Interviewer: How does the starting antibody Fv sit on its target, a helix-turn-helix protein from Actinomycetes?

Target: MSLVDSIKAAQLPPPAVRRRIRTDARVSLADLAAELQVSPVTVHRWERGIVAPRRERAIAYRDLLEALRDAAA

Starting design: VH: QVQLVQSGAEVKKPGASVKVSCKASGYTFTKYAINWVRQAPRQGLEWMGMIGLLYGEARYAQKFKDRVTMTRDTSTSTVYMELSSLRSEDTAVYYCARNYGSVDSTAFEYWGQGTLVTVSS VL: DIVMTQTPLSLSVTPGQPASISCRSSESLYVPDLPPQLYWYLHKPGQPPQLLIYLGSKRFSGVPDRFSGSGSGTDFTLKISRVEAEDVGVYYCMQGFGIPYTFGGGTKVEIK

Here is the predicted structure of the unmutated complex.
Amino acid sequence: MSLVDSIKAAQLPPPAVRRRIRTDARVSLADLAAELQVSPVTVHRWERGIVAPRRERAIAYRDLLEALRDAAA
Amino acid sequence: QVQLVQSGAEVKKPGASVKVSCKASGYTFTKYAINWVRQAPRQGLEWMGMIGLLYGEARYAQKFKDRVTMTRDTSTSTVYMELSSLRSEDTAVYYCARNYGSVDSTAFEYWGQGTLVTVSS
Amino acid sequence: DIVMTQTPLSLSVTPGQPASISCRSSESLYVPDLPPQLYWYLHKPGQPPQLLIYLGSKRFSGVPDRFSGSGSGTDFTLKISRVEAEDVGVYYCMQGFGIPYTFGGGTKVEIK
Repeated sequence: MSLVDSIKAAQLPPPAVRRRIRTDARVSLADLAAELQVSPVTVHRWERGIVAPRRERAIAYRDLLEALRDAAA
Repeated sequence: QVQLVQSGAEVKKPGASVKVSCKASGYTFTKYAINWVRQAPRQGLEWMGMIGLLYGEARYAQKFKDRVTMTRDTSTSTVYMELSSLRSEDTAVYYCARNYGSVDSTAFEYWGQGTLVTVSS
Repeated sequence: DIVMTQTPLSLSVTPGQPASISCRSSESLYVPDLPPQLYWYLHKPGQPPQLLIYLGSKRFSGVPDRFSGSGSGTDFTLKISRVEAEDVGVYYCMQGFGIPYTFGGGTKVEIK
């Protein structure tokens, strides 16, 4: 696991911000989960801060949230 | 208005493949995942898998994982499901279904009309 | 995989009488702060399935108020307060809690 991957994973926004980005973009749990190949409940747990995404998933999740925020701009 | 229009009925021999199309219109194609659900004669509904249309990532039920491929073509707003190594028990009506866009939901709101695939010798 | 068990397999109902369909999951669908990922569909011959109830108890747009969903954890119920001729078909529950999504075996509702 690279230093760059660790830095990218640490750039994941806080749980409440993750939910806001998704809901502002009008994306369902199911649709976001499909893009990340996880269950909808896993996305819910990430948004509540109950479970942290693993490093590789955290990077994909961050990238997707950035794309949603940029599309809403 | 949202529409999912599927390709027509197909008759196949065992061992062949079938590729069913699902053309979407009336909404932002890449915003919603597409699920595939089938129903064999006198059987219940069976979820086969789904494809996220932004990145094109698919996830399959374990039962079909080795025989199914789901793809999409964003230029034509079309999703494809290909099932290979067909057997007689694959005779079914195949549906594409789009997720309901409610924030905390995993429901299927819009369904294609269904595609009958008949596998017979 | 989460197994969804529906009972009864079929119902024959006098018009205007109530009907009740049970759906039981092999695992709890309870998650704190998330409505149950439990859905009800009606499948009429010659038509695609149609969504009736989402998130355990919420009626989908255009669904008459004679349909109601309830339950939590592993046990869920669909009730039709007064069955009408247009309600004939096969009812399926579905869980969207885990992958793969799974349906119950179906409950056929007929008019006597």

Designer: Every structure and outcome here comes from prediction, not from an assay. Numbering is sequential along each chain. Binder residues are marked heavy or light, and all others are the target's.

In CDR-H3, heavy Asn99 hydrogen-bonds to Asp31, heavy Val103 pairs backbones with Leu29, and heavy Asp104 forms salt bridges with Arg19 and Arg22. CDR-H1 meets Arg26 and Asp31, while CDR-H2 lies along Glu35 and Gln37. The light chain covers the stretch from Ser39 to Arg48.

Interviewer: Does heavy Ser102Val/Thr106Pro give better affinity than the start?

Designer: No, predicted affinity is far poorer. Heavy Ser102 originally grazes Ser28, and heavy Thr106 rests against Ala30 and Pro40. The mutant cannot be placed reliably. A branched valine or rigid proline may distort CDR-H3, so the start remains the parent, the design we build on.

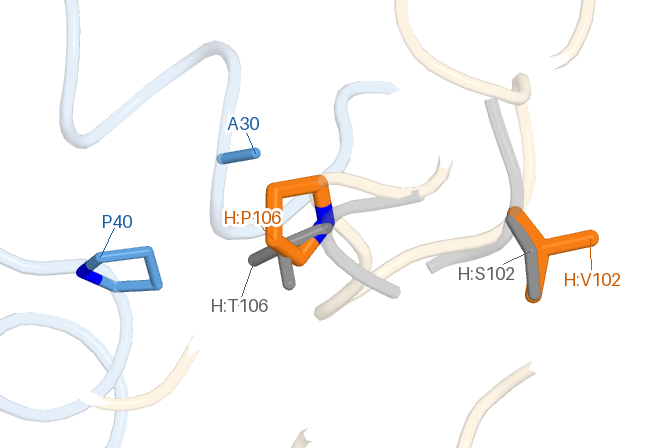
Heavy Ser102Val/Thr106Pro is overlaid on the parent's pose near target Ala30 and Pro40, with old side chains gray, new ones orange and target residues blue. The close-ups each come from a single predicted structure, whose polar contacts are dashed; a bond that most other predictions lack is treated as absent in the text.

Interviewer: Could heavy Ser105Asp with light Asp33Arg boost binding?

Designer: No, predicted binding falls sharply, with no dependable pose. In the parent, heavy Ser105 skims Ser28 through Ala30, and light Asp33 forms a salt bridge with Arg48. Arginine facing arginine could repel, though either mutation may be responsible.

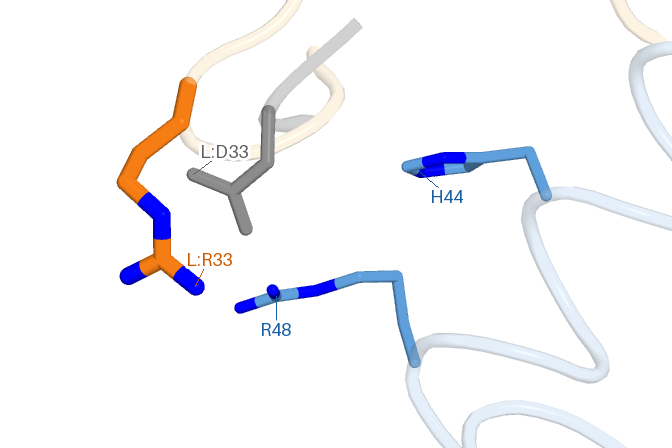
Light Asp33Arg appears beside target His44 and Arg48.

Interviewer: Would heavy Glu57Asn hurt the binder's grip?

Designer: No, it improves the modelled grip and becomes the parent. Like the glutamate, the asparagine lies against Gln37, but it adds a hydrogen bond to the Glu35 backbone. Its amide can donate where a carboxylate cannot, which plausibly explains the gain.

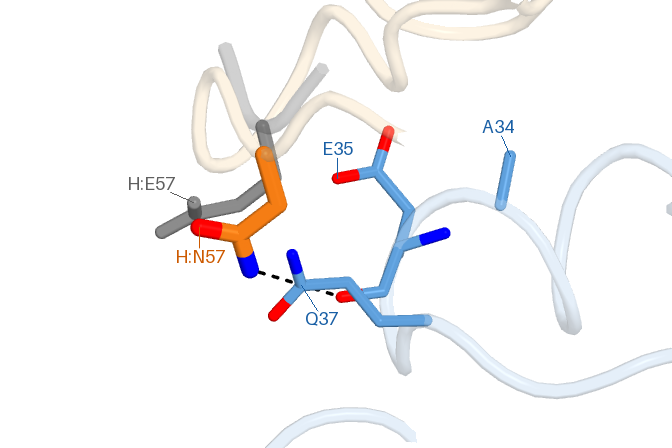
Heavy Glu57Asn is shown with target Ala34, Glu35 and Gln37.

Interviewer: Is heavy Thr30Arg/Leu53His with light Val31Tyr neutral for binding?

Designer: No, it is predicted to be detrimental. Heavy position 30 loses its faint touch on Glu35, while heavy His53 keeps the backbone bond there. Light Tyr31 retains the valine's contact with Val41, reaches His44 and hydrogen-bonds to Arg45. CDR-H2 also gains contacts with Leu64. However, heavy Tyr32 leaves Asp31 and light Ile99 leaves Ser39, losses that may outweigh the additions.

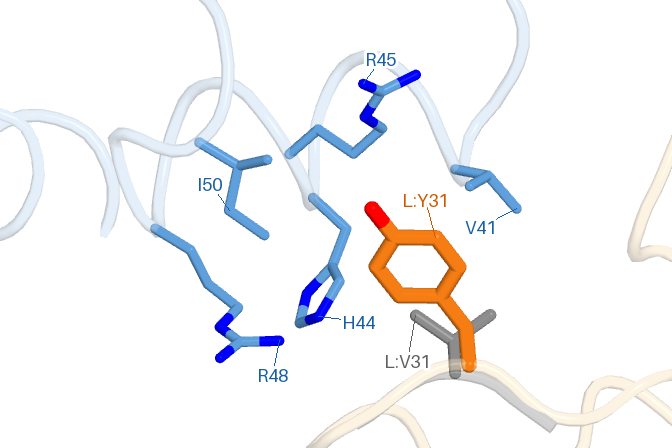
Light Val31Tyr is drawn among target Val41, His44, Arg45 and Arg48.

Interviewer: Does heavy Val103Gln with light Gly96Trp improve on the parent's affinity?

Designer: No, computed affinity is poorer. The glutamine keeps the valine's backbone bonds and adds a hydrogen bond to the Thr23 backbone, but gives up packing against Arg26. Light Trp96 presses on Ala30 and Pro40, where glycine hardly reaches, and heavy Thr106 loses Pro40. Despite added CDR-L3 contacts, crowding or the lost packing may be costly.

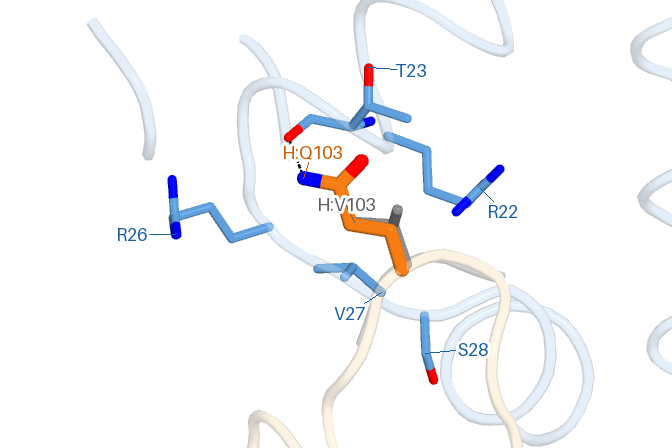
Heavy Val103Gln sits by target Arg22, Thr23 and Arg26.

Interviewer: Could heavy Asp104Pro strengthen binding?

Designer: No, it greatly reduces predicted binding and leaves the pose uncertain. Proline cannot replace the aspartate's salt bridges to Arg19 and Arg22. It may also bend the neighbouring backbone away from Leu29.

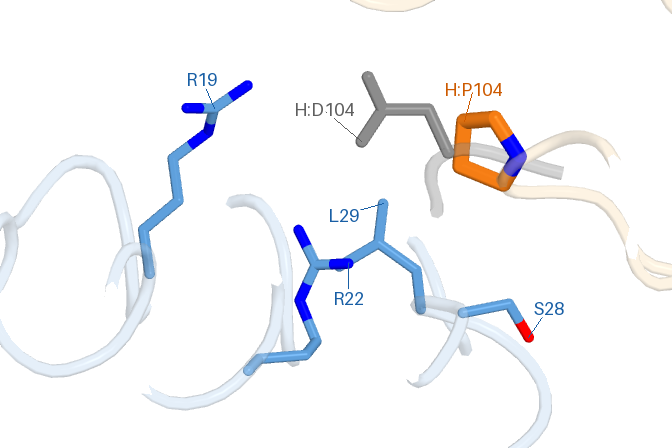
Heavy Asp104Pro appears with target Arg19, Arg22, Ser28 and Leu29.

Interviewer: Would light Asp33Pro loosen the grip?

Designer: No, binding is expected to hold steady, and the parent stays. Proline loses the salt bridge but still leans on Arg48, while light Val31 shifts from Val41 to His44. That bridge seems dispensable, or the rearrangement compensates.

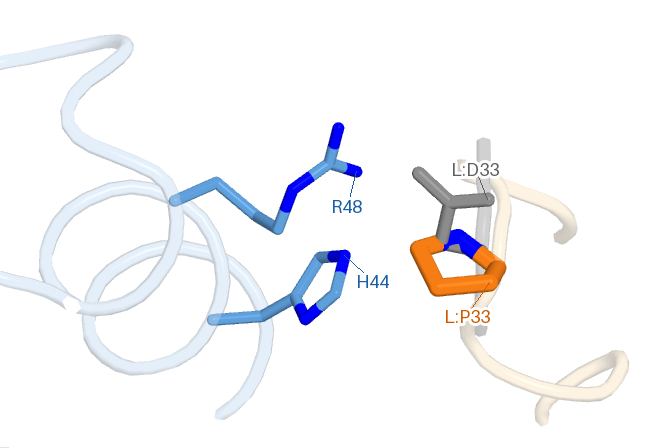
Light Asp33Pro is shown near target His44 and Arg48.

Interviewer: Is heavy Asn99Asp a neutral change?

Designer: No, it is strongly detrimental in the prediction, and no trustworthy pose emerges. The asparagine touches and hydrogen-bonds to Asp31. Aspartate has nearly the same shape, but replaces a donor with a negative charge that probably repels Asp31.

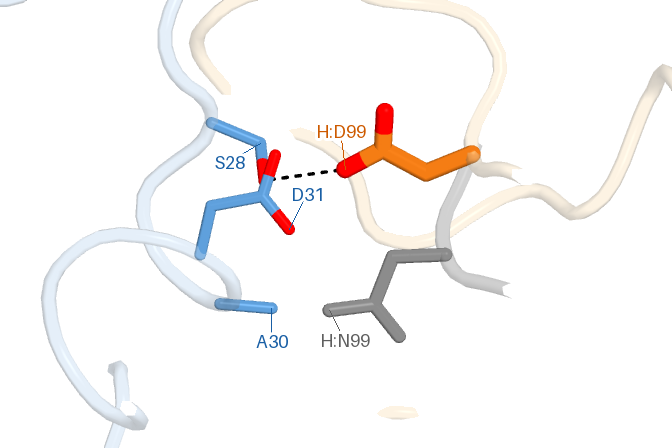
Heavy Asn99Asp is drawn with target Ser28, Ala30 and Asp31.

Interviewer: Does heavy Val103Leu/Thr106Ser give better affinity than the parent?

Designer: Yes, predicted affinity is better, and both mutations carry forward. Leucine preserves the backbone bonds and the packing against Thr23 and Arg26, and also reaches Val27. Serine only brushes Ala30 and Pro40, where threonine sits more snugly. The longer hydrophobic side chain is a plausible cause, but the pair shares the credit.

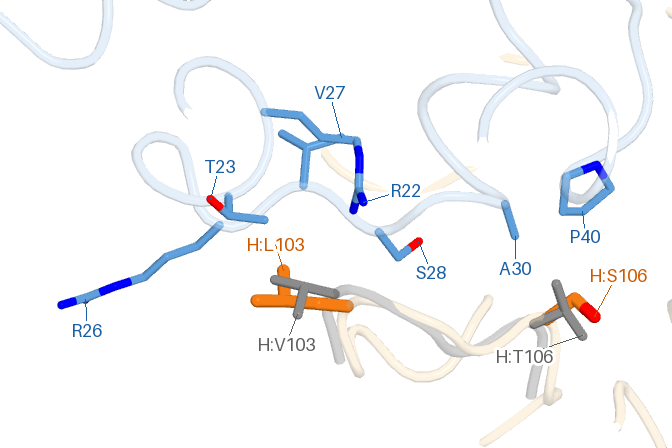
Heavy Val103Leu/Thr106Ser appears with target Thr23, Arg26, Val27, Ala30 and Pro40.

Interviewer: Could light Pro32Glu boost binding?

Designer: No, computed binding stays about level, so the parent is unchanged. Both residues hydrogen-bond to His44 through their backbone, which may be why the side chain matters little.

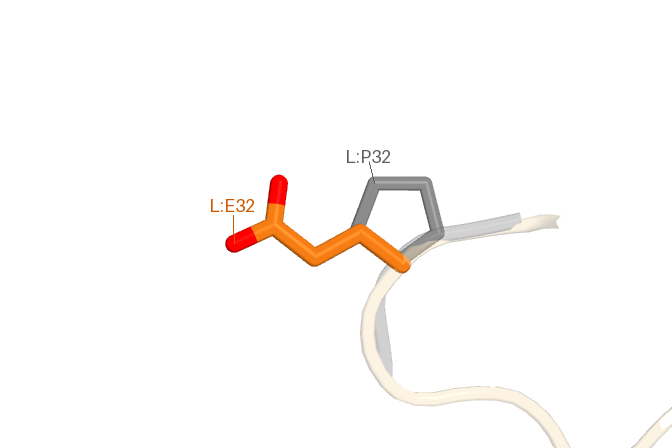
Light Pro32Glu is shown with no target residue near enough to draw.

Interviewer: Would heavy Lys31Tyr hurt the grip?

Designer: Yes, it weakens predicted binding. Lysine lies along Arg26 and hydrogen-bonds to its backbone, whereas tyrosine merely grazes Asp31. A flexible, positive donor seems better suited to reaching that backbone than a stiff ring.

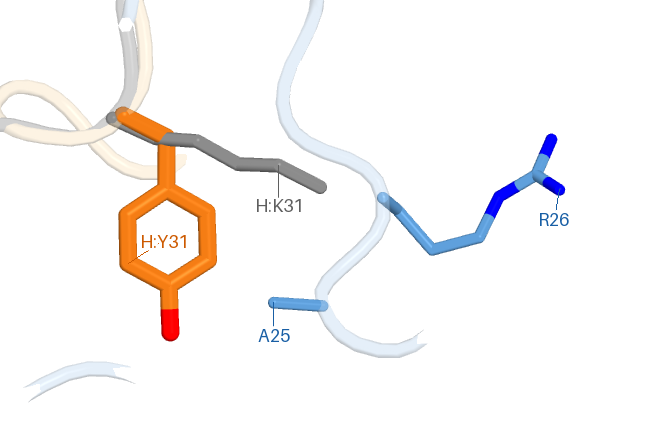
Heavy Lys31Tyr is drawn beside target Ala25 and Arg26.

Interviewer: Is light Phe97Tyr neutral as far as binding goes?

Designer: Yes, it is predicted to be about neutral, and it is not kept. The ring stays on Val41, and the new hydroxyl hydrogen-bonds to Arg45. That bond may only repay the cost of displacing water.

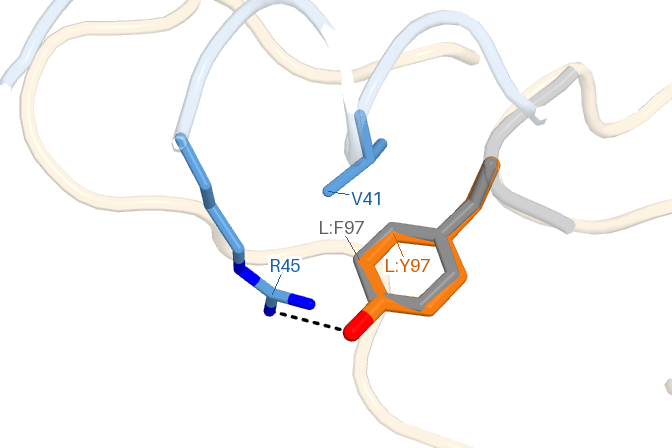
Light Phe97Tyr sits by target Val41 and Arg45.

Interviewer: Does heavy Leu54Phe/Tyr55Arg with light Ile99Leu raise affinity?

Designer: Yes, modelled affinity improves, making this the parent. Heavy position 54 moves its packing from Glu35 to Leu64 and Ala67, while heavy position 55 moves from Leu64 to Glu35. Both keep their backbone bonds to Glu35. This puts a ring on a hydrophobic patch and a positive charge by an acid, and light Leu99 adds Val38 to the existing Ser39 contact. Any of these may help, even as heavy Asn57 loses its bond to Glu35 and heavy Asp104 its bridge to Arg22.

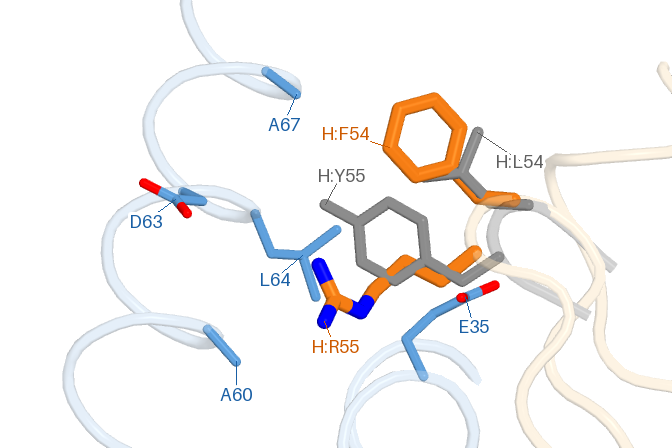
Heavy Leu54Phe/Tyr55Arg is shown with target Glu35, Leu64 and Ala67.

Interviewer: Could heavy Lys31Arg/Phe54Tyr with light Pro32Glu strengthen binding?

Designer: Yes, predicted binding rises, and all three are kept. Heavy Arg31 hydrogen-bonds to the backbones of Ala25 and Arg26, where the parent's lysine reaches only Arg26. Heavy Tyr54 keeps Leu64 and trades Ala67 for packing against Glu35. Light Glu32 retains the backbone bond to His44. Since that mutation is neutral alone in an earlier parent, the heavy pair probably supplies the gain.

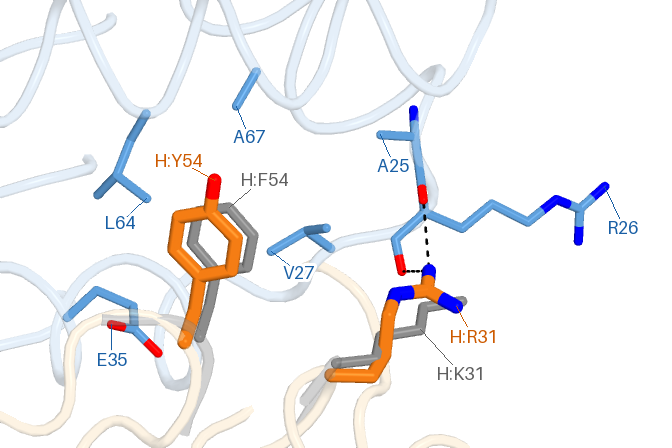
Heavy Lys31Arg/Phe54Tyr appears with target Ala25, Arg26, Glu35, Leu64 and Ala67.

Interviewer: Would heavy Tyr54Asn with light Leu34Pro/Leu99Tyr weaken the grip?

Designer: Yes, the modelled grip is far weaker. Heavy Asn54 keeps the backbone bond but loses the ring's packing against Glu35 and Leu64. Light Pro34 holds His44 but lets go of Leu29. Light Tyr99 adds Pro40 and a hydrogen bond to the Val38 backbone, while nearby CDR-H2 contacts reshuffle. The new hydrogen bonds apparently cannot offset the lost packing, though no single mutation can be blamed.

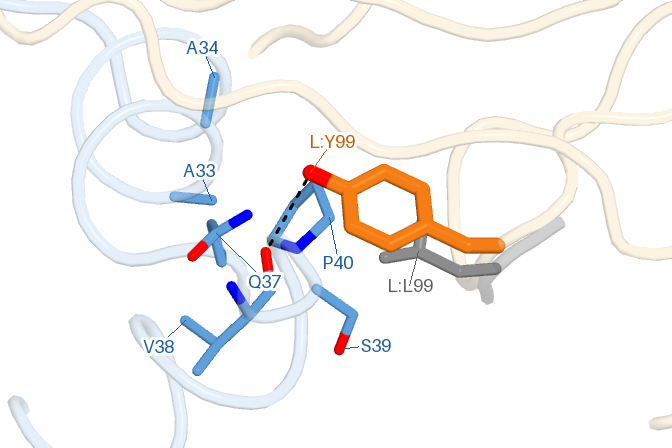
Light Leu99Tyr is drawn near target Gln37, Val38, Ser39 and Pro40.

Interviewer: Which design comes out best overall?

Designer: The one carrying heavy Lys31Arg/Leu54Tyr/Tyr55Arg/Glu57Asn/Val103Leu/Thr106Ser and light Pro32Glu/Ile99Leu. Its predicted binding is far better than the start's, and its interface is confidently modelled.

Final design: VH: QVQLVQSGAEVKKPGASVKVSCKASGYTFTRYAINWVRQAPRQGLEWMGMIGLYRGNARYAQKFKDRVTMTRDTSTSTVYMELSSLRSEDTAVYYCARNYGSLDSSAFEYWGQGTLVTVSS VL: DIVMTQTPLSLSVTPGQPASISCRSSESLYVEDLPPQLYWYLHKPGQPPQLLIYLGSKRFSGVPDRFSGSGSGTDFTLKISRVEAEDVGVYYCMQGFGLPYTFGGGTKVEIK

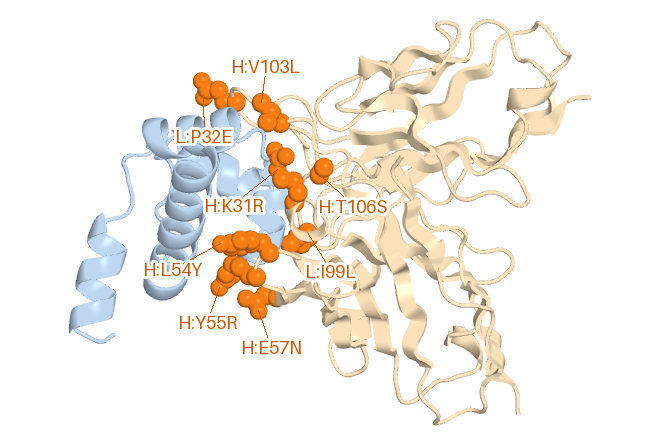
The whole final complex shows the target in pale blue and the binder in pale orange, with side chains that differ from the start as orange spheres.

Interviewer: What does this target want from a binder?

Designer: In CDR-H3, the predictions favor a neutral amide at heavy 99 for Asp31, a carboxylate at heavy 104 for Arg19, and leucine at heavy 103 against Thr23, Arg26 and Val27, accompanied by serine at heavy 106. Heavy 31 does best with a long, positive donor for the backbone at Ala25 and Arg26. Around Glu35, Gln37 and Leu64, the favored combination is an aromatic ring at heavy 54, arginine at heavy 55 and asparagine at heavy 57.

The light chain mainly supplies hydrophobic contact, through leucines at light 34 and 99 and a ring at light 97, while light 32 and 33 tolerate some change.

The predictions argue against an acid facing Asp31, tyrosine at heavy 31 and proline at heavy 104. From combined mutations, they also caution against proline at heavy 106, arginine facing Arg48, and giving up packing for extra hydrogen bonds.